Target, a RelE/ParE family toxin from the bacterium Capnocytophaga canimorsus, possibly one domain of it: MSRLVVWTRIAENELYNSLDYWMKHNKSSVYSNKVFSSVQANLKLLIKNPYLGSPFRYAGVRRFTIMKRFSLYYYFDDDYLYIVHFWDNSRDLENF
Binder, a nanobody, as it stands before any mutation: EVQLVESGGGLVQAGGSLRLSCVASGIIFEYGITAWYRQPPGNERDWVATILGRLTFYADSVKGRFTVSRDNAKNTLYLQMNSLEPEDTATYYCWDQRNIIWGQGTLVTVSS

Co-folded model of the target and the binder:
Amino acid sequence: MSRLVVWTRIAENELYNSLDYWMKHNKSSVYSNKVFSSVQANLKLLIKNPYLGSPFRYAGVRRFTIMKRFSLYYYFDDDYLYIVHFWDNSRDLENF
Amino acid sequence: EVQLVESGGGLVQAGGSLRLSCVASGIIFEYGITAWYRQPPGNERDWVATILGRLTFYADSVKGRFTVSRDNAKNTLYLQMNSLEPEDTATYYCWDQRNIIWGQGTLVTVSS
């Protein structure tokens, strides 16, 4: 049985801000739609095999990089995959 | 109680159009990620379109033909489906991420 995906409020906002930035920067939704579609496609993989991401610093947290630019940070249990951050790797990382 | 109720499905000829609705009660669609998914007969549920704040996103297979929108006053999510093809035949589901809830689904059948 596949897991359900849960986004934290922080991760939702990070996703929105990143996609909105690229839409405004490019004056087009084309790139932002490609990013979102890639997120959806990779989430479909991750709910079936959450170990595809690499272990990250904190116990249980994993990182999965999309399009060589964006990272999903998540943890999971049998029922859910919890997205806790969505990060554009060209931006400064916030501490912890 | 939180509920999502889809409507607007039916039988339509290829090239035709349908508008699906998803009315929410017990939650407010404006705040979060809400989406349409579809499950073709004998297949897994596939992503169709998402509203994220003021942004909208579409699967490649429906881009340019489908439009997702939200009426915040009616707390209703819509999917306008144009230029329908037989491969669009599926049960269409409304999804609300915040409450982790699906609607019951509405069947769309596109005949050739």

RelE/ParE toxins are the toxic halves of bacterial toxin-antitoxin pairs. The site on this one is mostly helical, with Arg9, Glu12, Leu15, Tyr16, Leu19, Asp20, Met23 and Lys24 along one stretch and Asn33, Phe36, Ser37, Gln40, Lys44 and Lys48 along another. Strand residues Leu4, Val5, Val6, Trp7 and Tyr80 complete it. It is a mixed surface, greasy and aromatic in places, with charges of both signs around them.

In the starting model, the nanobody's CDR2 lies over the helices, CDR3 reaches Trp7 and the strands, and framework residues Glu44 and Asp46 form salt bridges with the target's Lys48 and Lys44. Everything here, structures and binding outcomes alike, is computed; nothing has been measured. Residues are numbered sequentially along each chain, not by an antibody scheme. Each mutant is built on the parent, the best design so far.

The first mutant carries p.Phe57Leu and p.Tyr58Ser in CDR2 and p.Gln97Tyr in CDR3. In the parent, Phe57 lies against the target's Leu19, Ser32, Asn33 and Phe36, the backbone of Tyr58 hydrogen-bonds to Asn33 and Ser37, and Gln97 hydrogen-bonds to Trp7 and Glu12. For this variant, predicted affinity shows a large loss, and the parent stays. Leu57 no longer reaches Leu19, Ser58 keeps only the Asn33 bond, and Tyr97 swaps its bonds to Trp7 and Glu12 for one to Gln40. The smaller, non-aromatic Leu57 probably fills its place less well, though the three mutations can't be separated.

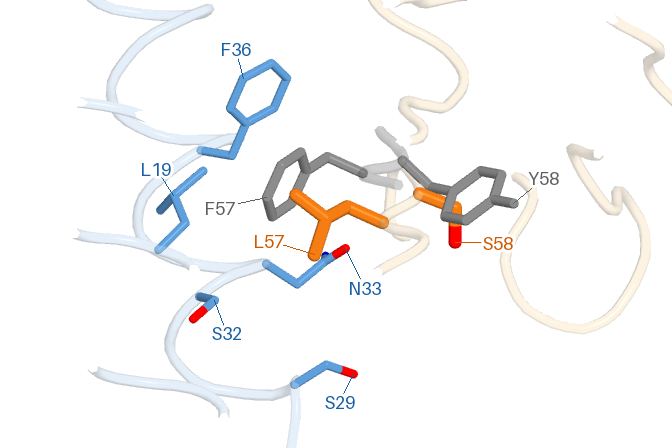
Close-up of p.Phe57Leu and p.Tyr58Ser near the target's Leu19, Asn33 and Phe36, with the old side chains in gray, the new ones in orange and the target's residues in blue. The close-ups each come from a single predicted structure, whose polar contacts are dashed; some don't hold up in repeat predictions, and the text doesn't count them.

Next come three CDR2 mutations: p.Leu55Ser, p.Thr56Ser and p.Phe57Trp. Leu55 sits on the target's Tyr16, Leu19, Asp20 and Met23, Thr56 only grazes Asn33, and Phe57 has the contacts just described. For this variant, the predicted strength of binding shrinks greatly, so the parent is kept. The model doesn't place the mutant reliably, so its new contacts can't be read. Ser55 is small and polar, and probably gives up much of the greasy contact Leu55 had.

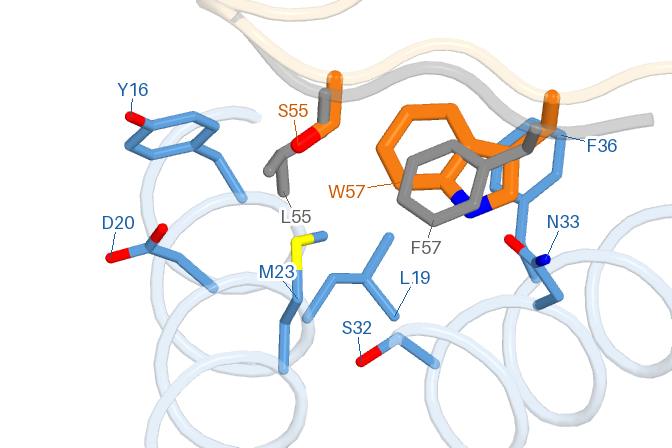
Close-up of p.Phe57Trp and p.Leu55Ser, with the target's Tyr16, Leu19, Met23 and Phe36 among the residues drawn.

The next mutant pairs p.Phe29Asp in CDR1 with p.Gln97Ser in CDR3. Phe29 has no steady contact with the target, while Gln97 bonds to Trp7 and Glu12 as before. A quick pass on the pair suggests it helps: predicted binding is plainly better, and this mutant becomes the parent. Asp29 now forms a salt bridge with the target's Arg9. Ser97 still touches Trp7 and hydrogen-bonds to Glu12, but the backbone bond from Tyr58 to Ser37 is lost. The new pairing of opposite charges is the likeliest benefit, though Ser97 arrives with it.

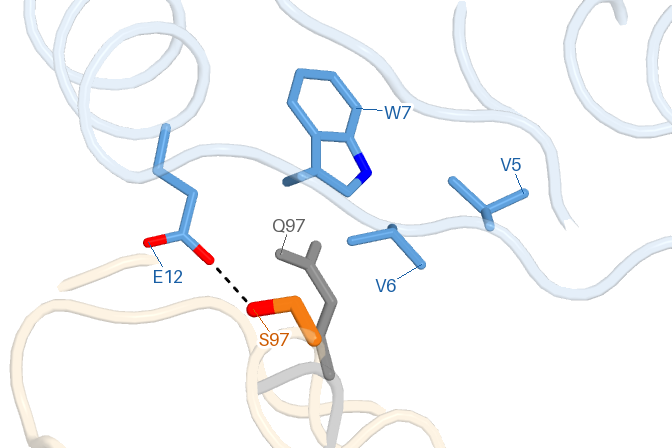
Close-up of p.Gln97Ser beside the target's Val5, Val6, Trp7 and Glu12.

Then p.Leu52Arg in CDR2 is combined with p.Trp95Phe at the start of CDR3. Leu52 rests on the target's Leu15 and Tyr16, and Trp95 lightly meets Val5 and Trp7. Together these mutations leave the binder's predicted hold on the target much looser than the parent's, and they are dropped. Arg52 gains a hydrogen bond to Asn13 and keeps Tyr16 but loses Leu15, and Phe95 loses Trp7. Elsewhere, Ile33 comes away from Trp7 and Glu12, and Tyr37 loses its bond to Gln40. A charged side chain is probably a poor substitute for Leu beside Leu15.

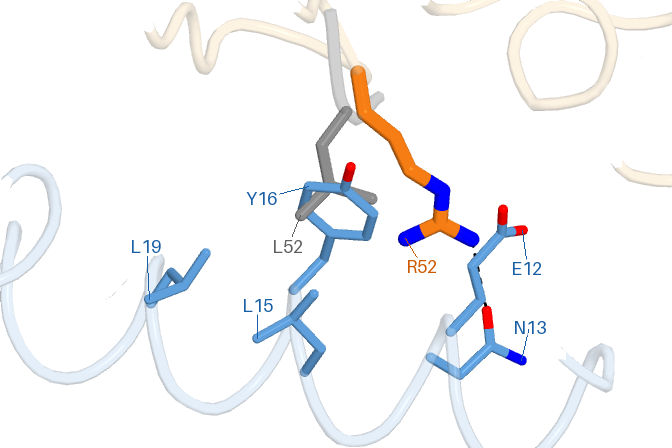
Close-up of p.Leu52Arg among the target's Asn13, Leu15, Tyr16 and neighboring residues.

Another triple mutant has p.Ile33Val in CDR1, p.Tyr58Ile in CDR2 and p.Ile100Trp in CDR3. Ile33 lies on the target's Trp7 and Glu12, Tyr58 is lightly placed by Asn33 and Ser37, and Ile100 covers Leu4, Val6 and Tyr80. The variant's predicted affinity falls sharply, and the parent is unchanged. No trustworthy arrangement emerges for the new side chains. Trp100 is much bulkier than Ile and may not fit against the strands, but that is only one candidate among three.

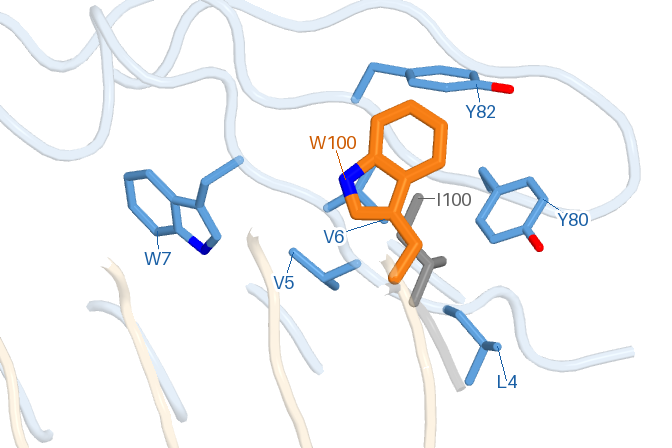
Close-up of p.Ile100Trp near the target's Leu4, Val6, Trp7 and Tyr80.

The mutant after that carries p.Ile33Asp, p.Thr50Tyr and p.Phe57Tyr. Ile33 and Phe57 have the contacts already given, and Thr50, in CDR2, touches the target's Phe36. For this variant, the modelled strength of binding shrinks by a large margin, and the parent holds. The interface is again too uncertain to describe. Asp33 would put a negative charge where Ile33 met Glu12, which is also negative, and that is a likely contributor.

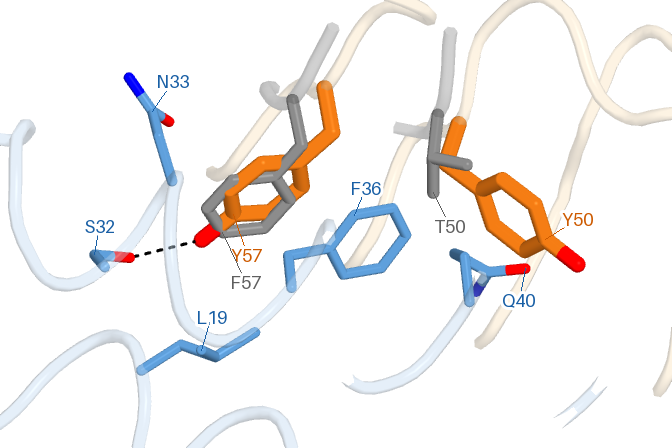
Close-up of p.Phe57Tyr and p.Thr50Tyr with the target's Leu19, Asn33, Phe36 and Gln40.

Two neighboring CDR2 positions change next: p.Gly53Asn and p.Leu55Pro. Gly53 just brushes the target's Tyr16, while Leu55 holds its patch of Tyr16, Leu19, Asp20 and Met23. A quick pass on this pair suggests serious harm to predicted binding, and neither mutation is kept. The model commits to no clear placement. Proline is rigid and may disturb the loop, though Asn53 could share the blame.

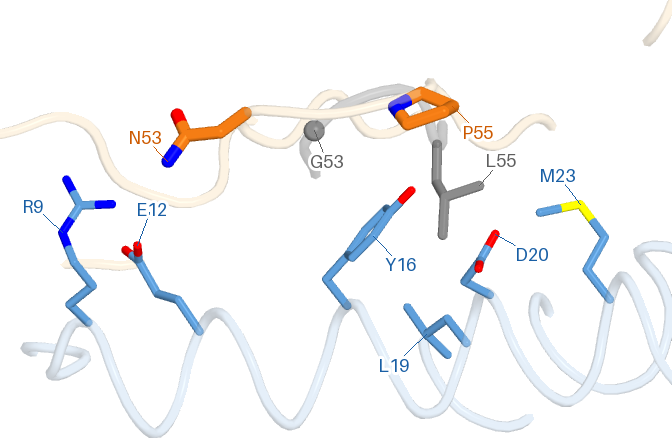
Close-up of p.Leu55Pro and p.Gly53Asn around the target's Tyr16, Leu19, Asp20 and Met23.

p.Leu55Pro returns in the following mutant, now with p.Leu52Trp and p.Ser97Asp. Leu52 rests on Leu15 and Tyr16, and Ser97 touches Trp7 and hydrogen-bonds to Glu12. This set leaves the predicted hold on the target far looser than the parent's, so the parent remains. The new contacts can't be resolved with any confidence. Asp97 would face Glu12, negative against negative, which probably adds to whatever Pro55 and Trp52 do.

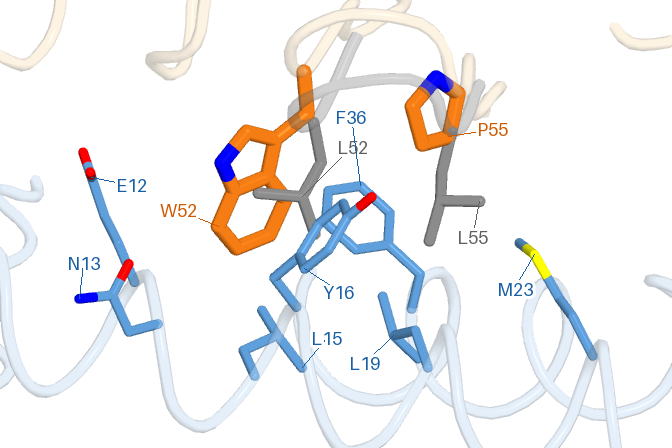
Close-up of p.Leu52Trp and p.Leu55Pro, with the target's Leu15, Tyr16, Leu19 and Met23 among the residues drawn.

The next mutant combines p.Ile33Thr, p.Phe57Ser and p.Ile100Lys. The parent's residues at all three positions make mainly greasy contacts: Ile33 with Trp7, Phe57 with Leu19 and Phe36, and Ile100 with Leu4, Val6 and Tyr80. The variant's predicted affinity shows a plain loss, and the parent stays. The whole binder shifts on the target. Thr33 hydrogen-bonds to Glu12, Ser57 moves to Phe36, Ser37 and Gln40, and Lys100 keeps Val6 and Tyr80. The salt bridges from Asp29 to Arg9 and from Glu44 to Lys48 are lost, and losing those charge pairs probably costs binding.

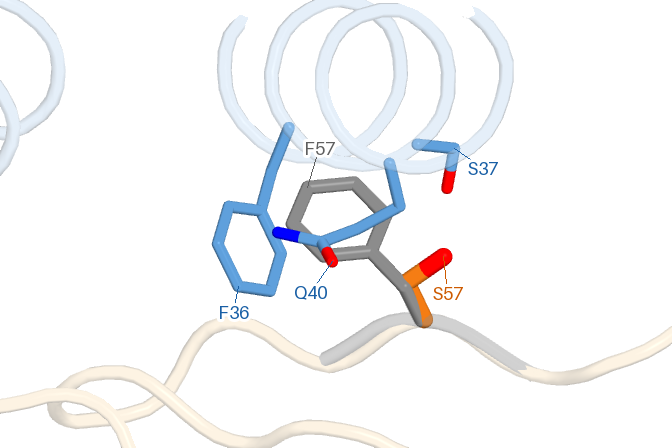
Close-up of p.Phe57Ser by the target's Phe36, Ser37 and Gln40, with the old binder laid onto the new pose.

Now p.Gly32Ser and p.Thr34Met in CDR1 join p.Leu52Val in CDR2. Gly32 comes near the target's Arg9 and Glu12, Thr34 makes no steady contact, and Leu52 sits on Leu15 and Tyr16. For this variant, the expected strength of binding shrinks greatly, and the parent is retained. Val52, one carbon shorter, loses Leu15 but keeps Tyr16. Trp95 and Ser97 gain contacts with Trp7, so the contacts alone don't account for so large a drop.

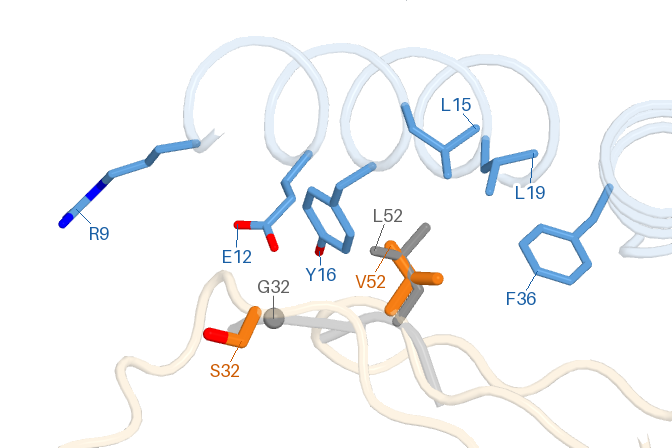
Close-up of p.Leu52Val and p.Gly32Ser near the target's Arg9, Glu12, Leu15 and Tyr16.

A further triple has p.Asp29Leu, p.Phe57Asp and p.Ile100Lys. Asp29 holds the salt bridge to Arg9, and Phe57 and Ile100 make the greasy contacts described above. A quick pass suggests that this set badly hurts predicted binding, and the parent survives. The binder shifts again. Leu29 touches nothing steadily, Asp57 hydrogen-bonds to Ser37, and Lys100 stays by Val6 and Tyr80. The salt bridges to Arg9, Lys44 and Lys48 are all gone, which likely explains part of the loss.

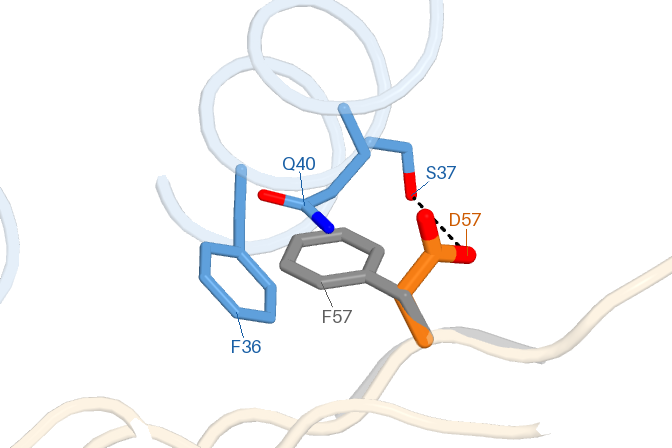
Close-up of p.Phe57Asp by the target's Phe36, Ser37 and Gln40, with the old binder laid onto the new pose.

The next mutant has two mutations, p.Leu55Tyr and p.Ser97Ile. Leu55 covers Tyr16, Leu19, Asp20 and Met23, and Ser97 bonds to Glu12 beside Trp7. Together they leave the predicted hold much looser than the parent's, and neither is carried forward. No dependable pose is available. Ile97 has no polar group in its side chain to replace the bond to Glu12, a plausible cost, but Tyr55 isn't tested alone.

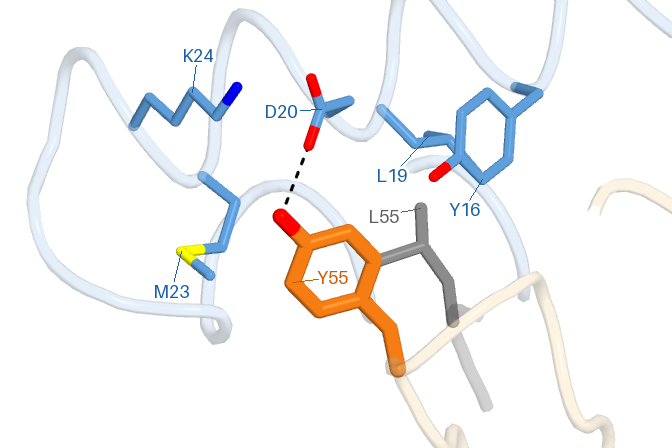
Close-up of p.Leu55Tyr near the target's Tyr16, Leu19, Asp20, Met23 and Lys24.

p.Leu55Tyr appears again, this time with p.Asn99Gly and p.Ile100Lys in CDR3. Asn99 has no steady contact in the parent, and Ile100 lies on Leu4, Val6 and Tyr80. The variant shows a plain gain in predicted affinity and becomes the new parent. Tyr55 gives up Leu19 but keeps Tyr16, Asp20 and Met23, and adds a hydrogen bond to Asp20. Lys100 stays against Tyr80, and its backbone bonds to that residue. Trp95 and Ser97 also engage Trp7 more fully. Tyr55 offers both an aromatic ring and a polar group, which probably suits this patch, but the gain belongs to the set.

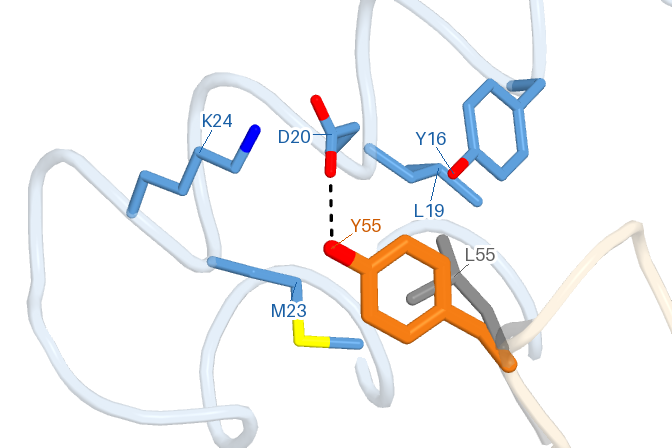
Close-up of p.Leu55Tyr in this second combination, with the target's Tyr16, Leu19, Asp20, Met23 and Lys24.

On this parent, the next mutant carries p.Ile28Thr, p.Leu52Val and p.Phe57Asp. Ile28 has no steady contact, Leu52 still rests on Leu15 and Tyr16, and Phe57 now meets Leu19, Met23, Asn33 and Phe36. For this variant, the predicted strength of binding shrinks greatly, and the parent is kept. The mutant's interface can't be read reliably. Asp57 would set a charge among largely greasy neighbors, a likely penalty.

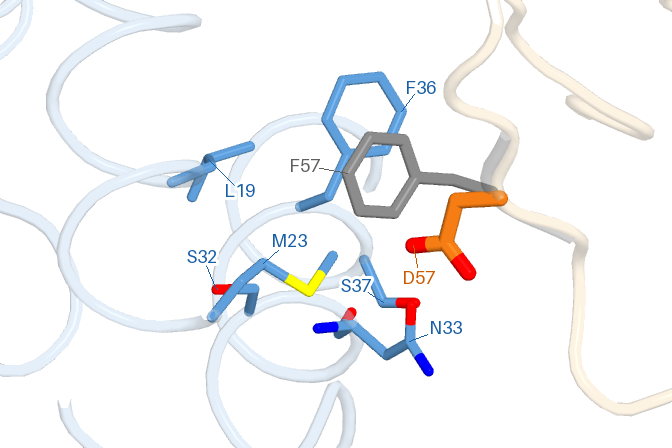
Close-up of p.Phe57Asp near the target's Leu19, Met23, Asn33 and Phe36, with the variant laid onto the earlier design's pose.

Then come p.Tyr31Arg in CDR1 and p.Thr50Lys and p.Tyr55Arg in CDR2. Tyr31 lies loosely by the target's Arg9 and Glu12, Thr50 touches Phe36, and Tyr55 holds Tyr16, Asp20 and Met23. A quick pass on this triple suggests a heavy cost to predicted binding, and the parent stands. The model gives no firm view of the new contacts. All three mutations add positive charge, near a surface that already has Arg9 and Lys24, so repulsion is a reasonable suspicion.

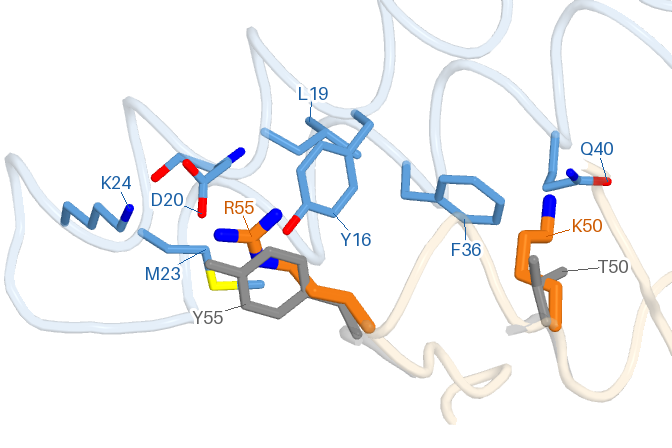
Close-up of p.Tyr55Arg and p.Thr50Lys near the target's Tyr16, Asp20, Lys24 and Phe36, with the variant laid onto the earlier design's pose.

The same three positions change once more, as p.Tyr31Phe, p.Thr50Val and p.Tyr55Arg. The parent's contacts there are as just described. The set leaves the predicted hold far looser than the parent's, and it is set aside. Again the placement is too unsure to interpret. Arg55 lacks the aromatic ring of Tyr55, which may matter beside Tyr16 and Met23, though Phe31 and Val50 can't be excluded.

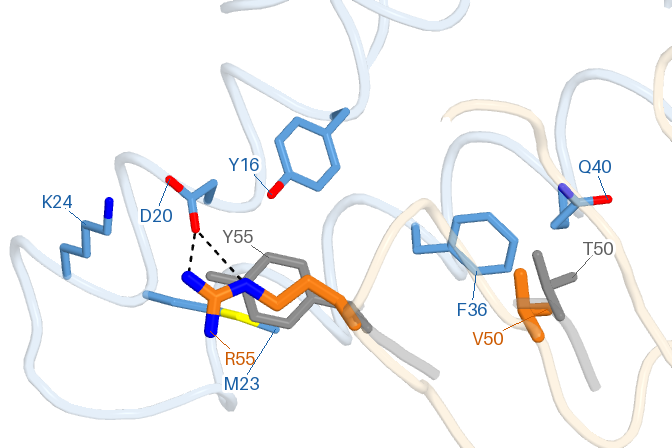
Close-up of p.Tyr55Arg and p.Thr50Val with the target's Tyr16, Asp20, Met23 and Phe36.

Another CDR2 mutant combines p.Gly53Arg, p.Arg54Thr and p.Thr56Arg. Gly53 brushes Tyr16 and Thr56 skims Asn33. Arg54 does more: it bonds to Tyr16 and forms a salt bridge with Asp20, yet sits close to the positive Lys24. The variant's predicted affinity shows a plain gain, and it replaces the parent. Arg53 now hydrogen-bonds to Asn13 and lies on Tyr16, Thr54 makes no steady contact, and Arg56 still only skims Asn33. Elsewhere, the Tyr31 backbone bonds to Arg9, and the Trp95 side chain bonds to the backbone of Val5. Arg53 probably makes up for much of what Arg54 gave, while the clash with Lys24 is relieved.

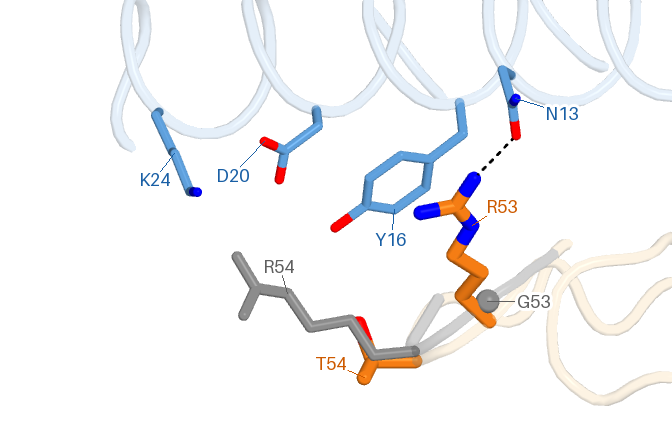
Close-up of p.Arg54Thr and p.Gly53Arg with the target's Asn13, Tyr16, Asp20 and Lys24.

That last mutant is the best design of the run, predicted to bind far better than the starting one, with a confidently modelled interface: EVQLVESGGGLVQAGGSLRLSCVASGIIDEYGITAWYRQPPGNERDWVATILRTYRFYADSVKGRFTVSRDNAKNTLYLQMNSLEPEDTATYYCWDSRGKIWGQGTLVTVSS

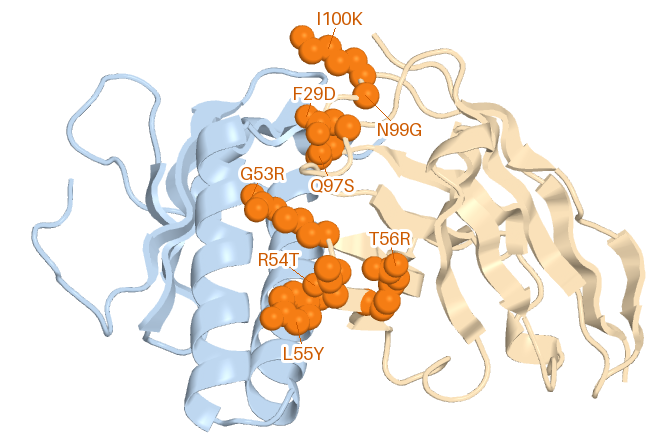
The whole final complex, with the target in pale blue, the binder in pale orange and the side chains that differ from the start shown as orange spheres.

What does this target want from a binder? The predictions favor a greasy core in CDR1 and CDR2. Phe57 sits by Leu19 and Phe36, and Leu, Trp, Tyr, Ser and Asp there all come with losses. Leu52 covers Leu15 and Tyr16, and Arg, Trp and Val fare no better. Ile33, against Trp7, loses out as Val, Asp or Thr, and Thr50, by Phe36, as Tyr, Lys or Val. Every one of those mutants carried other mutations too, so these are consistent hints, not proofs.

Around that core, the predictions favor polar and charged side chains matched to their partners. Asp29 suits Arg9. Small, polar Ser97 suits Trp7 and Glu12, whereas Tyr, Asp and Ile appear only in losing sets. Position 55 accepts Leu or, in the right company, Tyr, but Ser, Pro and Arg all accompany large losses. Arg53 works alongside Thr54 and Arg56, and Lys100 succeeds only in the set with Tyr55 and Gly99. Glu44 and Asp46, opposite Lys44 and Lys48, were never varied, but poses that lose their salt bridges score worse in prediction, so they look worth keeping.

The things to avoid are negative charge facing Glu12, extra positive charge near Arg9 and Lys24, and polar or charged replacements in the greasy core.